# Designing a nanobody against a single-stranded DNA-binding protein

The target is a single-stranded DNA-binding protein from Bacteroidota.

Target sequence: MEIIGRVTKDAQVRKLKDGRELVAFSIAINDHYKTKSGEKREETTYINCSYWVNVKAAELIRKGGIVSLFGRIGLNAYKSMDGDFHAHLTFHVNAFKVIAQQKKGTAKEYQPVSAGADNDDLPF

Starting nanobody, numbered sequentially along the chain: EVQLVESGGGLVQAGGSLRLSCAASGSLSDANVVGWYRQAPGKQRVVVASIYIGGKTDYSNSVKGRFTISRDNAKNTVYLQMNSLKPEDTAVYYCWLGDWLKEEYWGQGTQVTVSS

Modelled complex:
């Protein structure tokens, strides 16, 4: 499965209790459409993303960047004591590309940077 | 790793109030749920109150209307305001946090004792 979105804040390296490390970040997916009455609407979906292959990827996944993520979607769901459900979207990233980065002062040329599930070293 | 430190416990007379605090070493904004459990002597640890990522709160029946959970993300702190305390509220109160990676964290506990 592939999804594309804008990084909402700089990615962080997280260390779990069992010693494993991952790159944690969130993306926003915006949808613009018109209602039947012609009103313009915008909907935003937020997804929490985890990338387990190479923690150096955190240096490439920056706020405002556009990323293409290949992996699997998930749902964190839990039931409250009163029976209400709460849910949040997750994405397990196997491979990613940085399609665009927000660089100050220039938009000369974009060069995608790719990382796969096979632990390719990143070009940085 | 997140560390949770409770404070504000103590001895209080029945009908009184206490406010518990739970300071977190990590960002609370990334937590799916933060809450309070309590364990009375010789009993199992049970949930008291929870606050979810969207701000919705949830309470056990025994504390509804008397206890209020809240959070201050700027201070990375969760509060439990306990009013109209009863002797049966006597317990060790534990802060806990569940994040979106399904990691769970527990505080060391703070003693609350309610005398008649």
């Amino acid at each position: 499965m592939e999804i594309i979105g804008r990084v909402t804040k700089d990615a962080q390296v997280r260390k779990l209790k069992d010693g494993r490390e991952l790159v944690a970040f969130s993306i926003a997916i915006n949808d613009h459409y018109k209602t039947k009455s012609g009103e313009k609407r915008e909907e935003t979906t937020y997804i929490n993303c985890s990338y387990w292959v190479n923690v150096k990827a955190a240096e490439l996944i920056r706020k405002g960047g556009i990323v293409s993520l290949f992996g699997r979607i998930g749902l964190n769901a839990y039931k409250s004591m009163d029976g209400d459900f709460h849910a949040h979207l997750t994405f397990h990233v196997n491979a990613f590309k940085v399609i665009a980065q927000q660089k100050k002062g220039t938009a000369k040329e974009y060069q995608p940077v790719s990382a796969g599930a096979d632990n390719d070293d990143l070009p940085f | 790793e997140v560390q949770l430190v409770e404070s504000g416990g103590g001895l209080v007379q029945a009908g009184g109030s206490l406010r518990l605090s739970c300071a977190a070493s990590g960002s609370l904004s990334d937590a799916n749920v933060v809450g309070w459990y309590r364990q009375a002597p010789g009993k199992q640890r049970v949930v008291v109150a929870s606050i979810y990522i969207g701000g919705k709160t949830d309470y056990s029946n025994s504390v509804k209307g008397r206890f209020t959970i809240s959070r201050d993300n700027a201070k990375n702190t969760v509060y439990l305001q306990m009013n109209s305390l009863k002797p049966e509220d006597t317990a060790v109160y534990y802060c806990w946090l569940g994040d979106w990676l399904k990691e769970e964290y527990w505080g060391q506990g703070t003693q609350v004792t309610v005398s008649s």

All structures and binding outcomes here are computed predictions, with no experimental measurements behind them.

## Contacts from the three CDR loops

The first design combines W100H and K102Y in the nanobody's CDR3. W100 rests against the target's A24, N48, C49 and S50 and makes a backbone hydrogen bond to its N76, which K102 only grazes. This variant is expected to bind far more weakly than the running best, here the starting nanobody. The model cannot place it reliably. Histidine is smaller and more polar than tryptophan and may cover this patch poorly, though the tyrosine could also contribute.

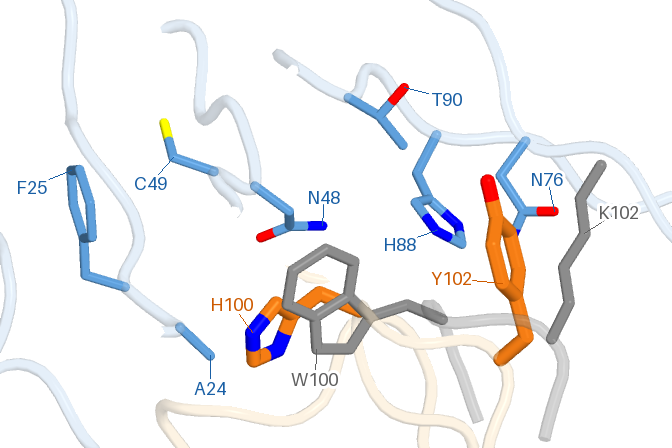
W100H and K102Y near the target's A24, N48, C49 and N76, with old side chains in gray, new ones in orange and target residues in blue. Here and below, any dashes link polar atoms that lie close in one sampled model; the description keeps to bonds found in a majority of the models.

Next come D58E and Y59F in CDR2. D58 lies against the target's M81 and hydrogen-bonds to its backbone, close to the like-charged D82, while Y59 brushes M81. Computed against the running best, the outcome is negative for binding. No dependable pose emerges. Glutamate keeps the charge but adds length, which might spoil the hydrogen bond; its effect cannot be separated from that of Y59F.

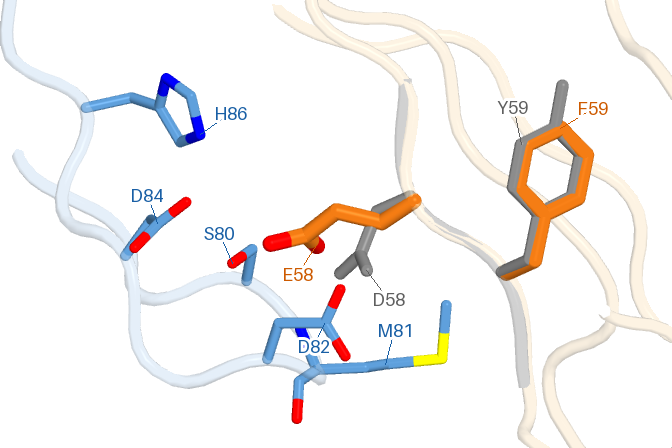
D58E and Y59F, laid onto the earlier design's pose, beside the target's S80, M81 and D82.

N32D changes a CDR1 residue that leans on the target's Y78 and makes a backbone hydrogen bond to it. In simulations of the complex, the variant is predicted to bind more favorably than the running best. Aspartate stays against that ring and hydrogen-bonds to both Y78 and N76 of the target. It has nearly the shape of asparagine, but both its side-chain oxygens accept hydrogen bonds, which probably suits these donors. N32D is carried forward.

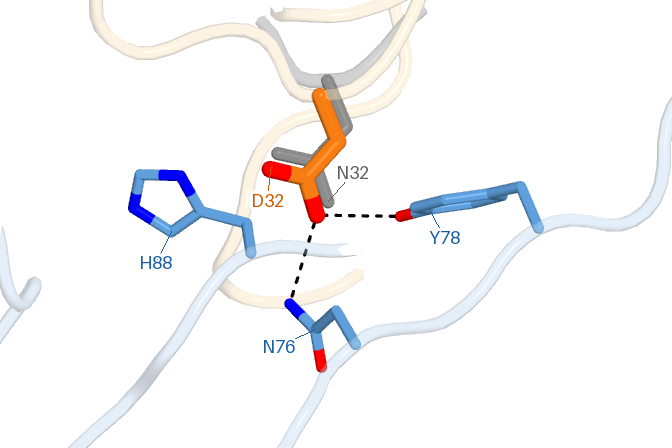
N32D with the target's N76, Y78 and H88.

Y52W in CDR2 is paired with E103A in CDR3. Y52 nestles against the target's Y78, S80 and H86; E103 touches its L16 and hydrogen-bonds to the backbone of its K17. Following these replacements, the modelled complex shows severely impaired binding. The nanobody's position becomes uncertain. Tryptophan may be too bulky for its site, alanine may leave the target's L16 uncovered, or both.

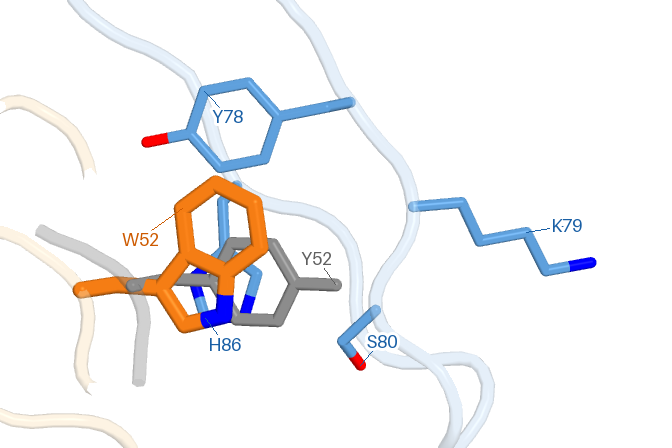
Y52W among the target's Y78, S80 and H86.

## Around the target's R14 and Y78

The next design carries D32N and D99E. D32 hydrogen-bonds to the target's N76 and Y78, and D99 in CDR3 forms a salt bridge with its R14. When the pair is introduced into the running best, predicted binding declines sharply. There is no trustworthy structure to inspect. Undoing the helpful N32D probably accounts for some of the loss, and the longer acid at 99 may add to it.

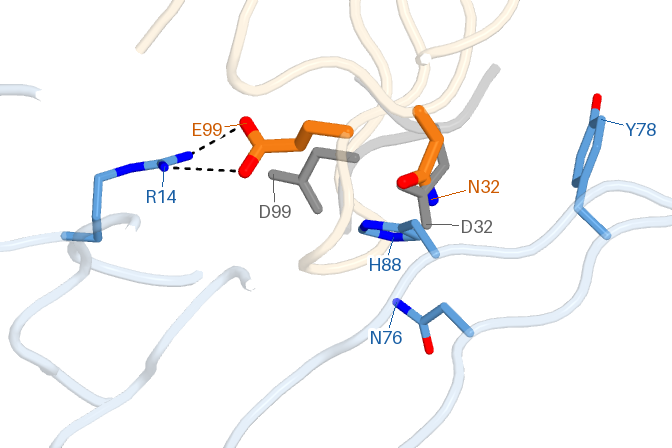
D32N and D99E with the target's R14, N76 and Y78.

G98E and D99T alter neighboring CDR3 positions. G98 has no consistent contact, while D99 pairs with the target's R14. This variant is predicted to show stronger binding than the running best. E98 now lies along the target's Y78 and hydrogen-bonds to it, T99 skims the same residue, and the nanobody's V33 also comes against it. Two salt bridges disappear, the one at 99 and another from the nanobody's D30 to the target's K9.

Enclosing the tyrosine plausibly outweighs those ion pairs, which often contribute little when exposed to water. Neither replacement can take sole credit, and both are kept.

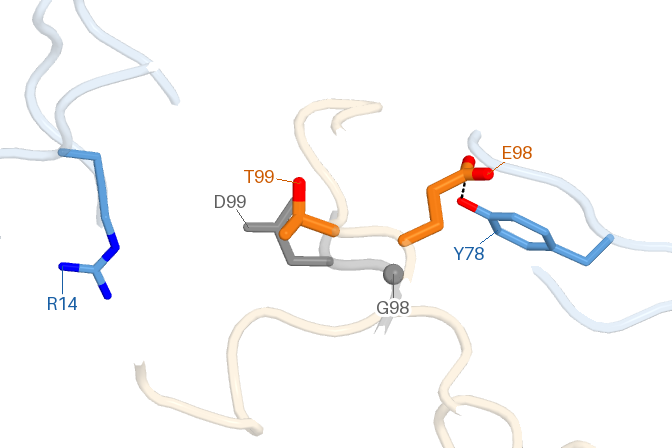
G98E and D99T with the target's R14 and Y78.

Y52T replaces the CDR2 ring that meets the target's Y78, S80 and H86. Compared with the running best, the computed effect on binding is negative. Threonine still touches the target's Y78 and H86 but no longer its S80. The nanobody's I53 also loses contact with the target's H88, and E98 loses its hydrogen bond. The tyrosine at 52 seems to fill a space and help seat the residues around it.

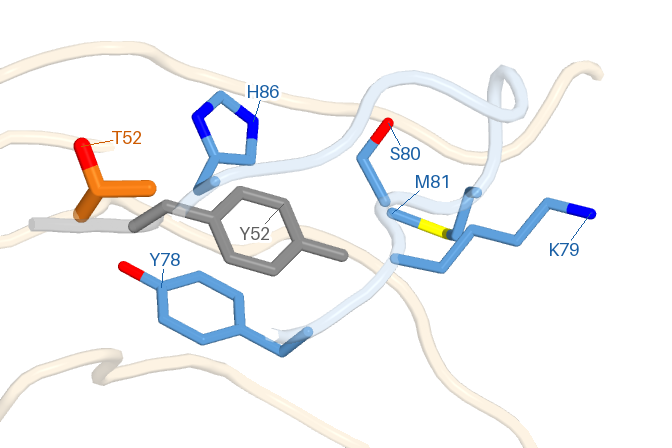
Y52T with the target's Y78, S80 and H86.

## CDR3 at L16 and K17, with CDR1 and CDR2 across the interface

E103Q removes the charge from a residue that lies against the target's L16 and K17 and hydrogen-bonds to the K17 backbone. In simulations, the variant's predicted binding is about as favorable as that of the running best. Glutamine keeps the hydrogen bond and the L16 contact, though it no longer rests against the lysine. Length and hydrogen bonding appear to matter more than charge here. The running best retains E103.

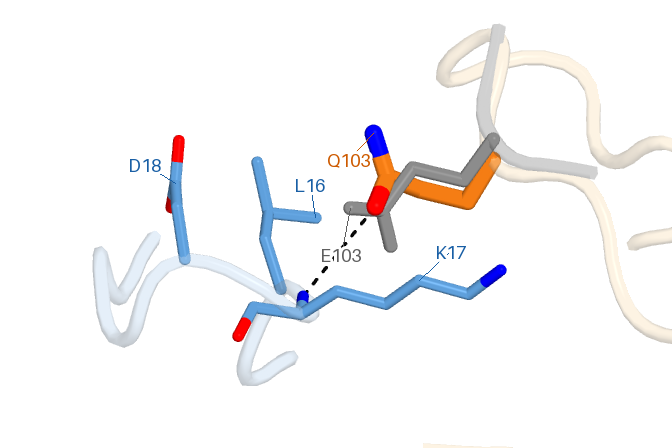
E103Q beside the target's L16 and K17.

D32N and D58N turn two aspartates into amides. In the running best, D32 hydrogen-bonds to the target's N76, Y78 and H88. D58 touches the target's S80 and M81 and bonds to the M81 backbone, near D82. Following the double replacement, predicted binding is greatly impaired. The model finds no convincing arrangement. Any relief of repulsion from the target's D82 seems insufficient, and since D32N is present, the result says little about D58N alone.

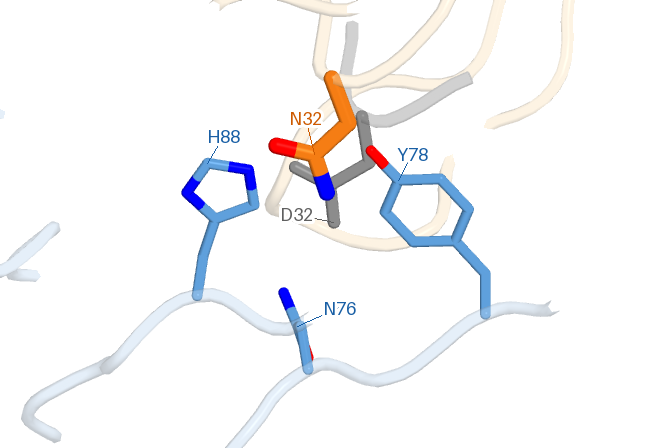
D32N with the target's N76, Y78 and H88.

Another design joins Y59K to L101I. Y59 has only glancing contact with the target's M81, while L101 sits against its L22. With both introduced into the running best, modelled binding declines. K59 remains marginal, and I101 only brushes the target's L16 and L22, although D32 gains contact with its H88. Isoleucine branches closer to the backbone than leucine and may reach this hydrophobic spot less well, but the added positive charge could also matter.

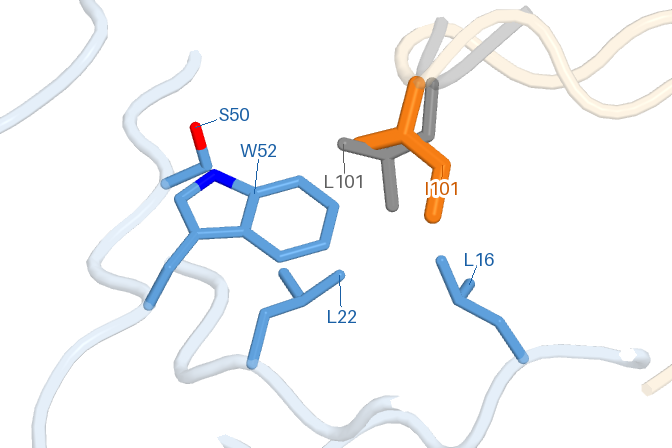
L101I near the target's L16 and L22.

L101R and E104D both fall in CDR3. L101 contacts the target's L22, and E104 makes a backbone hydrogen bond to its K17. The variant is expected to bind much more weakly than the running best. Its placement is unresolved. Arginine brings a charge to a hydrophobic contact in a region already rich in basic residues, a plausible cause, though E104D is never tested separately.

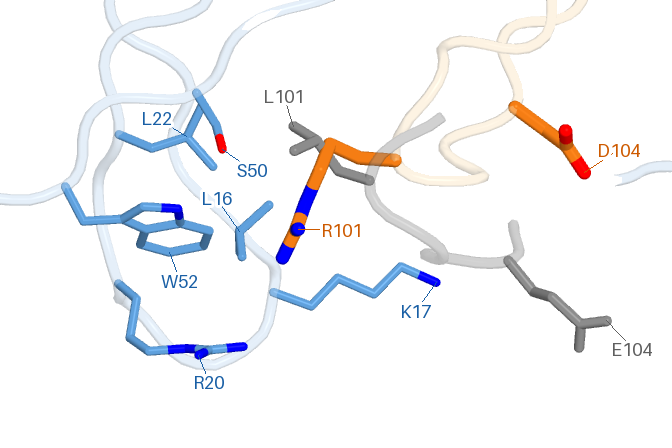
L101R and E104D near the target's L16, K17 and L22.

## Beside the target's H88 and N76

I53R and Y59D change CDR2, where I53 rests on the target's H88 and Y59 grazes its M81. Computed against the running best, the outcome is positive for binding. R53 keeps the histidine contact and D59 stays peripheral. The nanobody's D32 trades its hydrogen bond to the target's H88 for close packing, and K56 loses a salt bridge with the target's D84. These contacts do not clearly explain the gain or show which replacement supplies it. Both enter the running best.

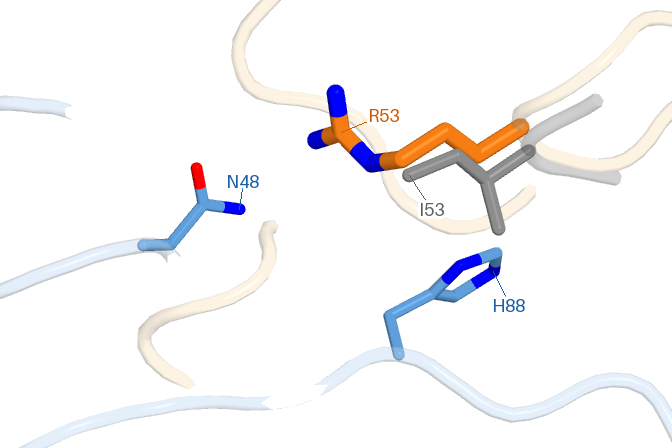
I53R with the target's N48 and H88.

D32S comes together with R53I. D32 hydrogen-bonds to the target's N76 and Y78, and both old residues touch its H88. In simulations, this variant is predicted to bind less favorably than the running best. Serine bonds to the target's Y78 and H88 but misses N76, while I53 and now W100 contact that histidine. The missing link to N76 is a possible cause, but this pair cannot settle the matter.

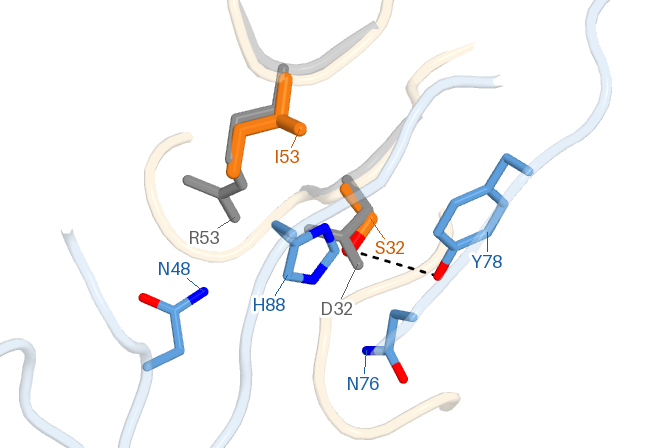
D32S and R53I with the target's N76, Y78 and H88.

W100S and K102Q return to CDR3. W100 covers the target's A24, N48, C49 and S50, and K102 now lies against its N76. Following these replacements, the computed complex shows heavily impaired binding. No reliable binding mode is found. Serine would leave most of the tryptophan's patch bare, which seems the likelier problem, but position 102 has again changed alongside it.

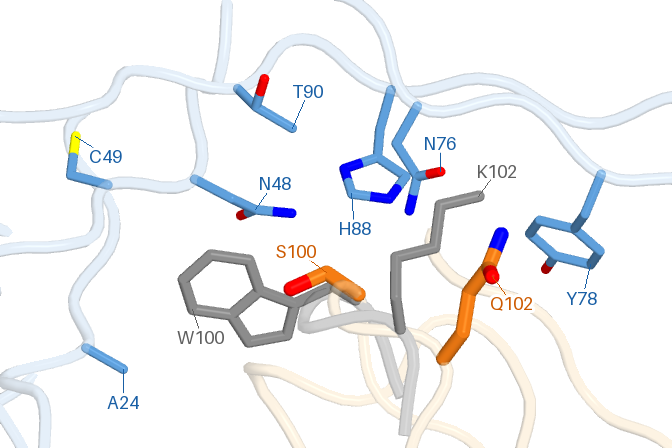
W100S and K102Q near the target's A24, N48, C49 and N76.

D32Y and E98N replace two acids that each touch and hydrogen-bond to the target's Y78, with D32 also bonding to its N76. When they are introduced into the running best, predicted binding falls steeply. Y32 contacts the target's Y78 and H88 without hydrogen bonds, N98 makes no lasting contact, and V33 comes away from Y78. The nanobody's D30 gains contact with the target's R14, and K56 regains its salt bridge, apparently too little to offset the dismantled network around the target's tyrosine.

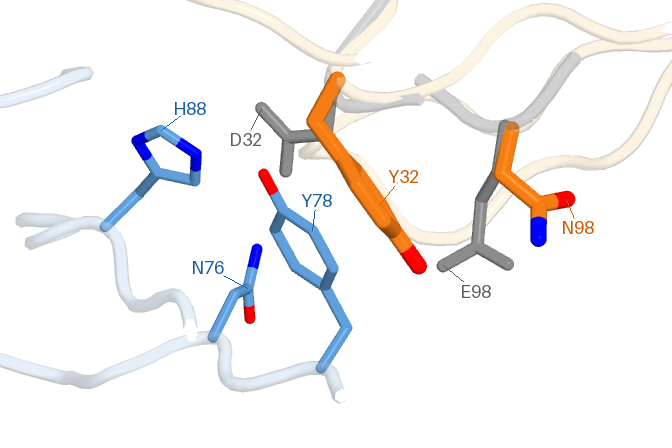
D32Y and E98N with the target's N76, Y78 and H88.

W100F changes only the ring that covers the target's A24, N48, C49 and S50. The variant is expected to bind on par with the running best. Phenylalanine exchanges the target's S50 for T90 and keeps the other contacts, including the backbone bond to N76. Hydrogen bonds also appear from the nanobody's S27 to the target's K9, and from D32 and the R53 backbone to its H88. A hydrophobic aromatic ring seems sufficient here. W100 stays.

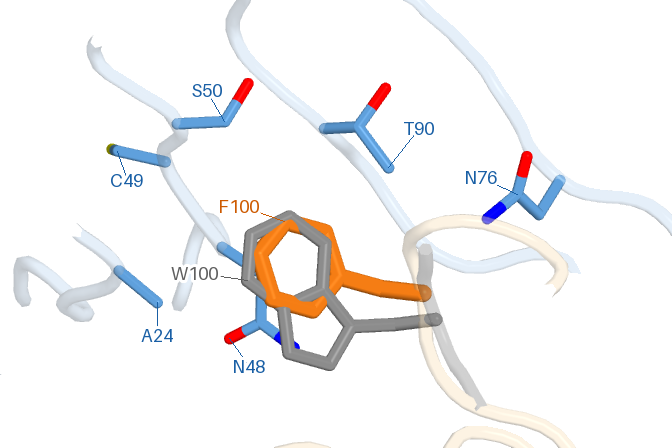
W100F with the target's A24, N48, C49, S50 and T90.

D32S on its own replaces the aspartate that bonds to the target's N76 and Y78 and touches its H88. Relative to the running best, the computed outcome is negative for binding. Serine again bonds to the target's Y78 and H88 but not N76, and W100 again picks up the histidine. So D32S can cause a predicted loss without R53I, probably because a short, neutral hydroxyl cannot replace the carboxylate's link to the target's N76.

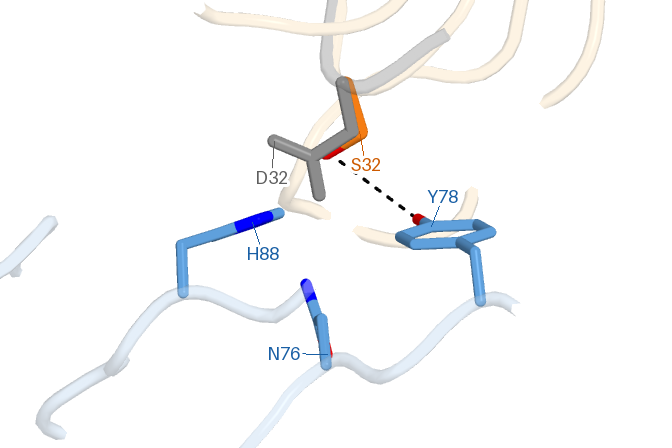
D32S with the target's N76, Y78 and H88.

## The whole interface

The best design overall carries N32D, I53R, Y59D, G98E and D99T. It is predicted to bind far better than the starting nanobody, and its interface is modelled with confidence.

Final sequence: EVQLVESGGGLVQAGGSLRLSCAASGSLSDADVVGWYRQAPGKQRVVVASIYRGGKTDDSNSVKGRFTISRDNAKNTVYLQMNSLKPEDTAVYYCWLETWLKEEYWGQGTQVTVSS

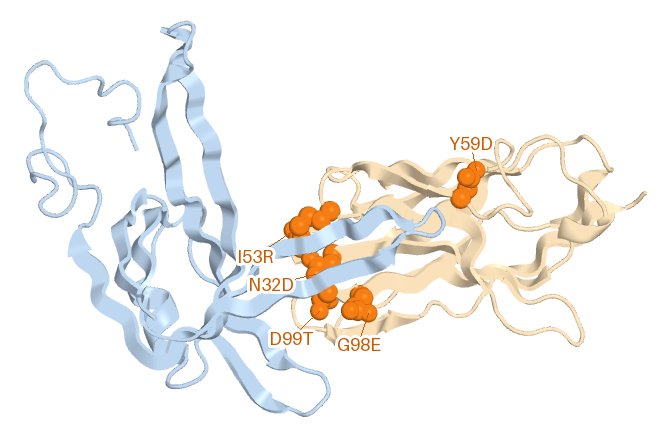
The final complex, with the target in pale blue, the nanobody in pale orange and side chains that differ from the start as orange spheres.

The predictions favor a binder that surrounds the target's Y78. Aspartate at binder position 32 has the firmest support, linking that tyrosine to the target's N76 and outperforming both asparagine and serine. Tyrosine at 52 does better than threonine against the target's Y78, S80 and H86. Glutamate at 98 adds another hydrogen bond, though its benefit is established only together with T99. R53 and D59 are likewise favored as a pair.

In CDR3, the models favor tryptophan or phenylalanine at 100 over the target's A24, N48 and C49, and leucine at 101 against its L22. Position 103 accepts glutamate or glutamine for bonding to the backbone of the target's K17. In CDR2, D58 is worth retaining beside the target's M81, although it is never changed alone.

The predictions argue against shrinking the ring at 52 or giving up the carboxylate at 32. On the less direct evidence of paired replacements, they also disfavor tryptophan at 52, smaller polar residues at 100, and isoleucine or arginine at 101. Individual salt bridges look more expendable than close fit and hydrogen bonding around the target's Y78.